# Reading the interface between a minibinder and a MobB domain

The target is a bacterial molybdopterin-guanine dinucleotide biosynthesis protein B (MobB) domain-containing protein: MPAILSIIGKSGSGKTTLIEKLIPELKRRGHRIGTIKHTVHDIDLDTRGKDSWRHKAAGAESVMLAAPHGVSLVKSLREYELDDLVGYFDDLDLIITEGFKRGNRPKIEIFRTSVHREPLFSGGPDLIAMVTDSQAERDIPVFGLDDTAGLADLIEQNLISESGWNRQRQRKNTMG

The starting binder is an 80-residue minibinder: GRERVTIVVYLRDPDGTEARILVYEVEIDDDEEDARLVDDFKEAVIEALLENMSSLSLSELSALIDAEFERLQRRLRRRR

A model of the two together, with the target as the first chain:
């Protein structure tokens, strides 16, 4: 039962770069990390593919490449939901999604004043931190663009500790 | 009409500490040539994985697959 975290932000804000910095840091701390990245061509995300049910036709084709150095799977789907994808990560500690801003999952927004005038979200119950070059005071924790360690601390304390409840108790018992 | 095609690529590193799901969605015409271009993309991804999964990181593999998807996007645009 991995924790799920969404990295959100406007186009060009640095979402991919932030995730690529976070993964090695969280792995160095002993966590197993999954990511989901969604790349779309010529589909209006506001209408979402779910409304196109009667026109969907796709080959459900799967190719699994298993080798001593890793496993890969290439699959065609007609429809999917985020939860369908999360099932592939049942043995991991944290899933970081690039985008997927809708829903009630915890979110961290990256906002660069050099690129955009306003952030994507100004607040909300699921926004747990902001990563930004802005000096403005906010009601949530704020991290600089290069403070990967501080952000990882927040993620561990707020997300992985809850999802790793038994693991956290197990570590304390082993050490004590 | 038009169809939505979703291709999912799952990558897992050898020690199992990192995994990635890459989701590519594309809208194509309901014709054999657009479907063939999607099949060409899937084959290119499989070949790239076969050639590189033992030597590249998941980040590097992801970048290669993204580049193959950009090629698909360009080929689809050329047909329209």
């Amino acid at each position: 039962m991995p924790a799920i975290l969404s990295i959100i932000g406007k186009s060009g804000s640095g979402k991919t770069t932030l995730i690529e910095k976070l993964i090695p840091e969280l792995k160095r701390r002993g966590h197993r990390i999954g990511t989901i990245k969604h790349t779309v061509h010529d589909i209006d995300l506001d209408t979402r593919g779910k409304d196109s049910w009667r026109h969907k036709a796709a080959g459900a084709e799967s190719v699994m490449l298993a080798a001593p150095h890793g496993v890969s799977l290439v699959k065609s789907l007609r429809e999917y939901e985020l939860d369908d994808l999360v099932g592939y990560f049942d043995d991991l500690d944290l899933i970081i999604t690039e985008g997927f801003k809708r829903g009630n999952r915890p979110k961290i927004e990256i906002f660069r004043t050099s690129v955009h005038r306003e952030p994507l979200f100004s607040g909300g119950p699921d926004l747990i931190a902001m990563v930004t070059d802005s000096q403005a005071e906010r009601d949530i924790p704020v991290f600089g663009l290069d403070d990967t360690a501080g952000l990882a601390d927040l993620i561990e304390q707020n997300l992985i500790s809850e999802s790793g409840w038994n693991r956290q108790r197990q570590r304390k018992n082993t050490m004590g | 009409g038009r169809e939505r095609v979703t291709i999912v690529v799952y990558l897992r590193d050898p020690d199992g500490t990192e995994a990635r799901i890459l989701v590519y969605e594309v809208e194509i015409d309901d014709d054999e040539e657009d479907a063939r271009l999607v099949d060409d993309f899937k084959e290119a991804v499989i070949e790239a994985l076969l050639e590189n999964m033992s030597s590249l990181s998941l980040s590097e593999l992801s970048a290669l697959i993204d580049a193959e998807f950009e090629r698909l996007q360009r080929r689809l645009r050329r047909r329209r």

The site centres on two target strands. The binder's first strand pairs with the target backbone from Val71 to Leu77, and its second with the stretch from Ile33 to His41. Target Leu85, Tyr88 and Phe89 form a hydrophobic patch, while another target helix presents the charged Glu20 and Lys27.

All structures and effects on binding here are computed rather than measured. Each variant is built on, and compared with, the best design so far, called the parent sequence.

## 1. R20F

Binder Arg20, on the second strand, forms a salt bridge with target Glu20. Would R20F be a gain or a loss for binding?

Prediction: A loss. Phenylalanine only grazes target Thr35. Contacts elsewhere come and go, but the likely cost is the missing charge pair.

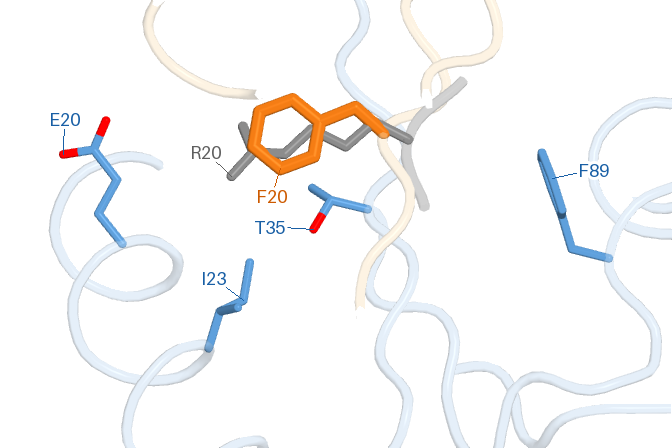
R20F, with the old side chain in gray, the new one in orange, and target Glu20, Ile23, Thr35 and Phe89 in blue. These views use one predicted model apiece and draw its polar contacts as dashes; the description keeps to bonds found in a majority of the models.

## 2. Y24F+I46S

Binder Tyr24, on the second strand, rests against target Thr39, and Ile46, on the first helix, against target Val63 and Leu65. Will Y24F+I46S let the binder engage the target more strongly?

Prediction: Yes, more strongly. Phe24 keeps the Thr39 contact, so the hydroxyl seems dispensable. Ser46 only brushes target Val63, Leu65 and Val74, and binder Lys42 loses its salt bridge to target Glu61. These contacts do not explain the gain, and neither mutation can be credited alone. Both enter the parent sequence.

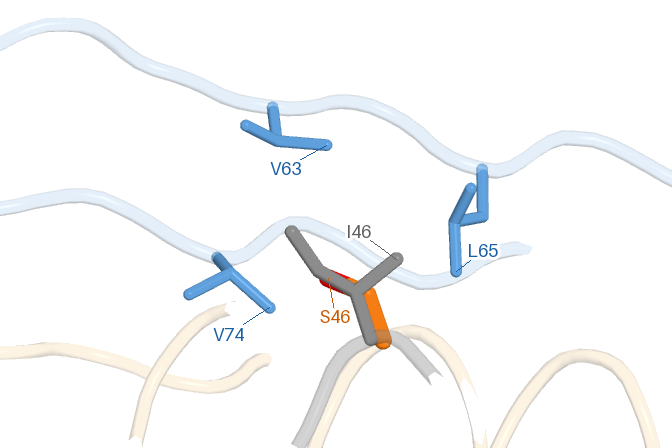
I46S beside target Val63, Leu65 and Val74.

## 3. T6V+L11D

On the binder's first strand, Thr6 touches target Leu77 and Tyr80 and shares a backbone hydrogen bond with Leu77, while Leu11 skims target Val71 and Ser72. With T6V+L11D, would the binder hold on more firmly?

Prediction: No, less firmly. The binder shifts, Val6 keeps only its packing against Leu77, and Asp11 finds no lasting partner. Binder Val8 also loses its backbone bond to target Lys75, suggesting that one or both mutations loosen the strand pairing.

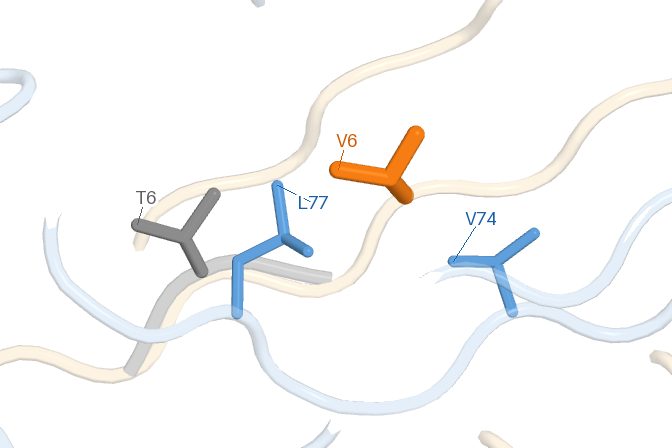
T6V near target Val74 and Leu77, with the old binder laid onto the new pose.

## 4. I21K+L49E

Binder Ile21, on the second strand, pairs with the backbone of target Thr35 and Lys37 and nestles against Ile36, Leu85, Tyr88 and Phe89. Binder Leu49, on the first helix, touches target Leu65. What happens to binding with I21K+L49E?

Prediction: It gets much weaker. The binder cannot be placed reliably, so there are no new contacts to read. Putting charges against hydrophobic surfaces is probably costly, though either mutation could be responsible.

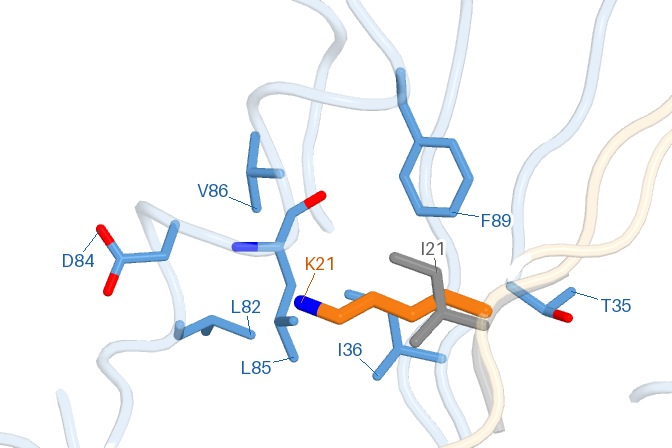
I21K laid onto the earlier design's pose, near target Ile36, Leu85 and Phe89.

## 5. R20L

Binder Arg20 still pairs with target Glu20. Is it fair to say that R20L outperforms the parent sequence?

Prediction: No, it underperforms by a wide margin. Leucine settles against target Thr35, but target Glu20 loses both the salt bridge and a hydrogen bond from binder Ser59. Hydrophobic packing apparently cannot replace these polar links.

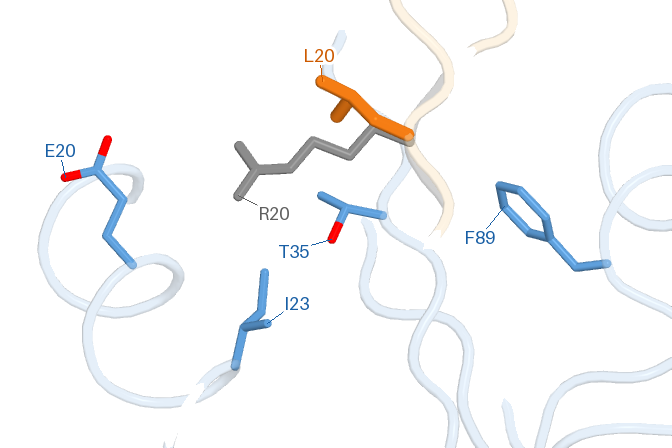
R20L among target Glu20, Ile23, Thr35 and Phe89.

## 6. E18L

Binder Glu18, on the second strand, lies against target Ile23 and Lys27, forming a salt bridge with the lysine. Would E18L be a gain or a loss?

Prediction: A large loss. Leucine keeps both neighbours and adds target Ile33, but cannot form the salt bridge. Binder Arg20 and Ser59 also let go of target Glu20, so the cost probably reflects a wider loss of polar contacts along this target helix.

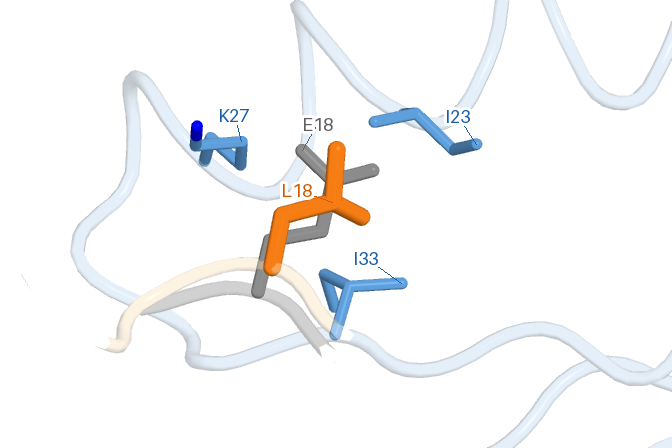
E18L beside target Ile23, Lys27 and Ile33.

## 7. R12T+I21D

Binder Arg12, on the first strand, bonds to the backbone of target Val71 and forms a salt bridge with Asp91. Binder Ile21 sits on the hydrophobic patch. Will R12T+I21D make the binder engage more strongly?

Prediction: No, far less strongly. No dependable bound arrangement emerges. As in variant 4, a charge at position 21 is a plausible cause, but removing the arginine may also contribute.

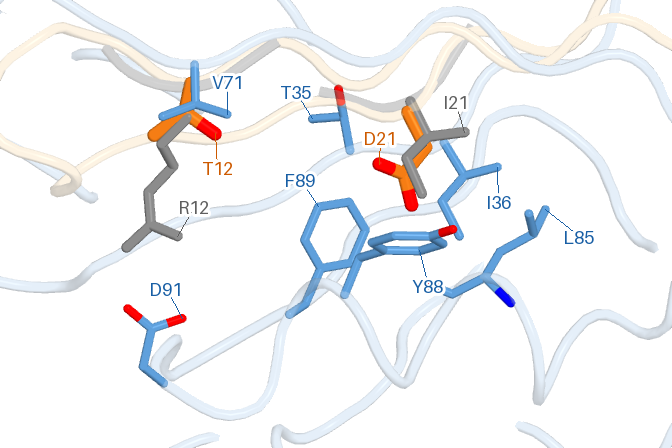
R12T+I21D laid onto the earlier design's pose, near target Val71, Leu85, Tyr88, Phe89 and Asp91.

## 8. A19P

Binder Ala19, on the second strand, makes backbone hydrogen bonds with target Ile33 and Thr35 and touches Phe89. Would A19P give a firmer hold?

Prediction: No, a much looser one. Proline contacts target Gly34, Phe89 and Leu92 and keeps the Thr35 bond, but Ile33 loses its bonds to binder positions 17 and 19. The salt bridges of binder Asp13 and Arg20 go too. Proline has no amide hydrogen to donate, which likely unzips this end of the pairing.

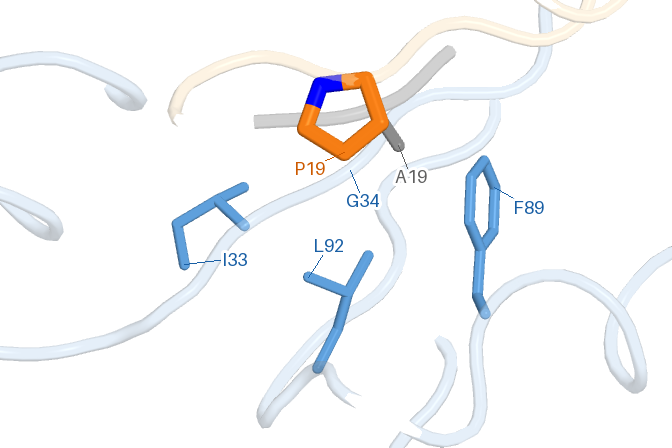
A19P among target Ile33, Gly34, Phe89 and Leu92.

## 9. V8I

Binder Val8, on the first strand, pairs with the backbone of target Lys75 and touches Leu77 and Leu85. What happens to binding with V8I?

Prediction: It improves. Isoleucine keeps those contacts and also packs against target Lys75 and Tyr88. Its extra carbon probably fills spare room while preserving the branched shape that suits a strand. V8I joins the parent sequence.

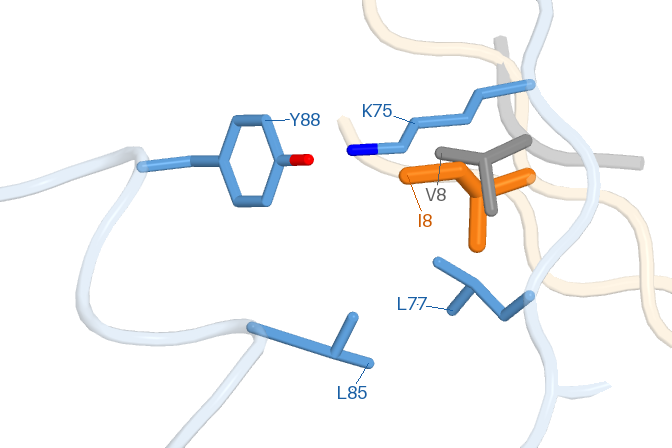
V8I among target Lys75, Leu77, Leu85 and Tyr88.

## 10. E3D+P14K

Binder Glu3, on the first strand, has no consistent target contact, and Pro14, in the loop between the strands, leans on target His69. Does E3D+P14K outperform the parent sequence?

Prediction: No, it is on par. Asp3 forms a salt bridge with target Lys56, while Lys14 touches target Pro68 and His69 and bonds to the latter's backbone. The added contacts bring no clear benefit, and the parent sequence stays unchanged.

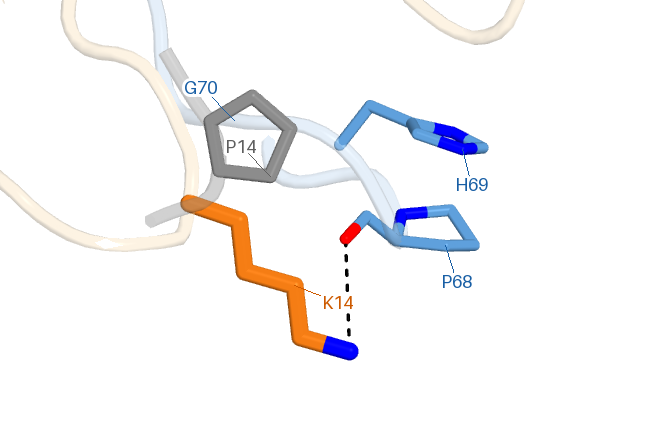
P14K beside target Pro68, His69 and Gly70.

## 11. V9I+V26L

Binder Val9, on the first strand, rests on target Val74, while Val26, on the second, hardly reaches target His41. Would V9I+V26L be a gain or a loss?

Prediction: A loss. Leu26 now packs against His41, but Ile9 only skims target Leu73. Binder Ile8 loses its packing with target Lys75 and Tyr88, and binder Lys42 with Val74. Extra bulk at position 9 may disturb its neighbours, although this variant cannot separate the two mutations.

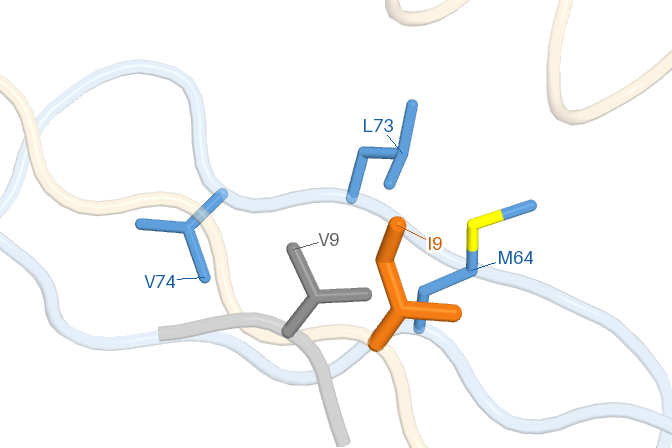
V9I near target Met64, Leu73 and Val74.

## 12. P14S+R20K

Binder Pro14 touches target His69, and binder Arg20 pairs with target Glu20. Will P14S+R20K let the binder engage more strongly?

Prediction: No, far less strongly. Ser14 keeps the His69 contact. Lys20, though still positive, hydrogen-bonds to target Thr35 instead of pairing with Glu20. Arginine's reach and forked tip may matter as well as its charge, though a cost from P14S cannot be excluded.

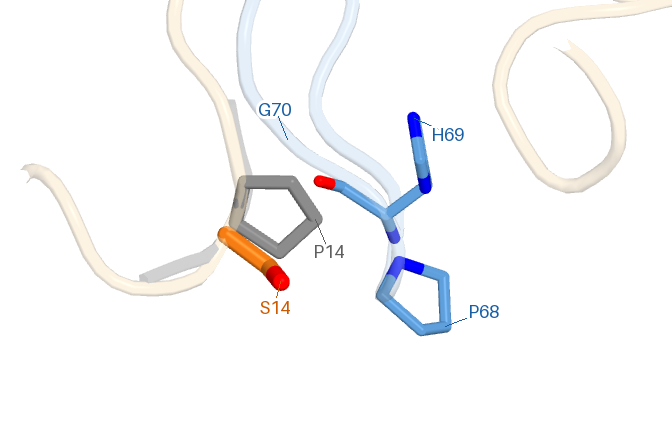
P14S beside target Pro68, His69 and Gly70.

## 13. R20Q+E25A

On the binder's second strand, Arg20 bridges to target Glu20, while Glu25 hydrogen-bonds to target His38 and pairs with the backbone of Thr39 and His41. With R20Q+E25A, would the binder hold on more firmly?

Prediction: No, much less firmly. Gln20 merely brushes target Thr35, and Ala25 does the same at Thr39 and Val40. The binder's first strand loses some packing too. Removing polar anchors at both positions probably explains the drop, in unknown shares.

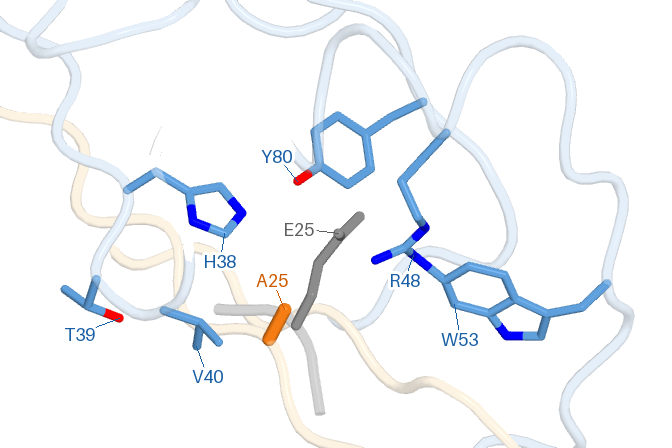
E25A near target His38, Thr39, Val40 and Tyr80.

## 14. R20N

Binder Arg20 reaches target Glu20 with a long, charged side chain. What happens to binding with R20N?

Prediction: It gets much weaker. Asparagine hydrogen-bonds to target Thr35 and the salt bridge disappears. As with the other replacements here, contact with Thr35 seems a poor substitute.

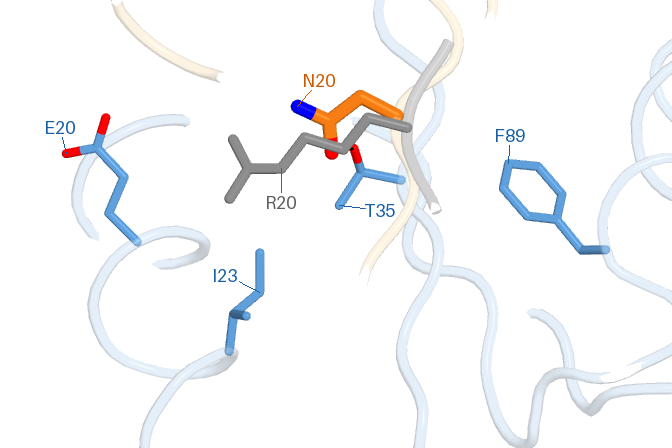
R20N among target Glu20, Ile23, Thr35 and Phe89.

## 15. K42I

Binder Lys42, on the first helix, lies against target Val74 and hydrogen-bonds to Ser76. Is it fair to say that K42I outperforms the parent sequence?

Prediction: No, it underperforms. Isoleucine makes no stable target contact, the binder shifts, and its Ile8 loses hold of target Lys75 and Tyr88. Lysine's long stem and polar tip probably offer a combination that a short, branched side chain cannot.

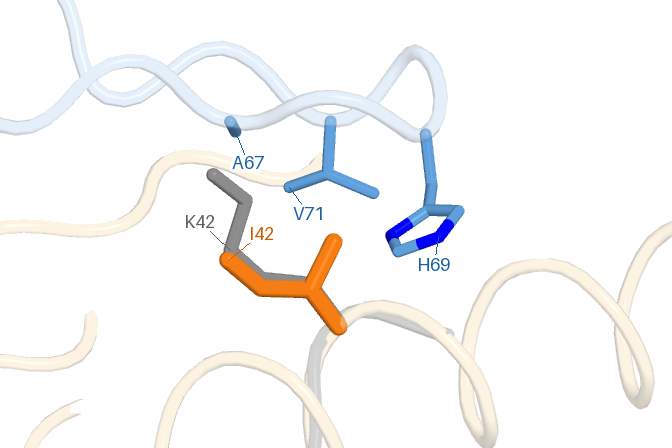
K42I with target Ala67, His69 and Val71, the old binder laid onto the new pose.

## What the predictions favor

The best design carries V8I+Y24F+I46S and is predicted to bind far better than the start: GRERVTIIVYLRDPDGTEARILVFEVEIDDDEEDARLVDDFKEAVSEALLENMSSLSLSELSALIDAEFERLQRRLRRRR

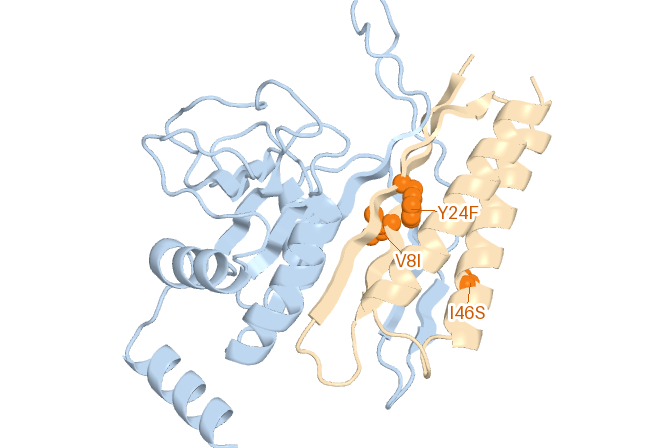
The final complex, with the target in pale blue, the binder in pale orange and the side chains changed by V8I+Y24F+I46S as orange spheres.

The predictions favor a binder that keeps both strands paired with the target, through binder positions 6, 8, 10 and 12 on one and 19, 21, 23 and 25 on the other. They favor hydrophobic side chains against target Leu85, Tyr88 and Phe89, supplied by binder Ile8, Tyr10, Ala19 and Ile21, with isoleucine preferred to valine at position 8.

Around this core, they favor specific polar partners: binder Arg20 for target Glu20, binder Glu18 for target Lys27, and binder Lys42 for target Ser76. Binder Glu25 may play a similar part at target His38. Binder Phe24 and Ser46 are supported only as a pair.

The modelled results argue against replacing Arg20, trading these polar partners for hydrophobic residues, or putting proline at position 19. Less certainly, because the mutations came in pairs, they also discourage a charge at position 21 and extra bulk at position 9.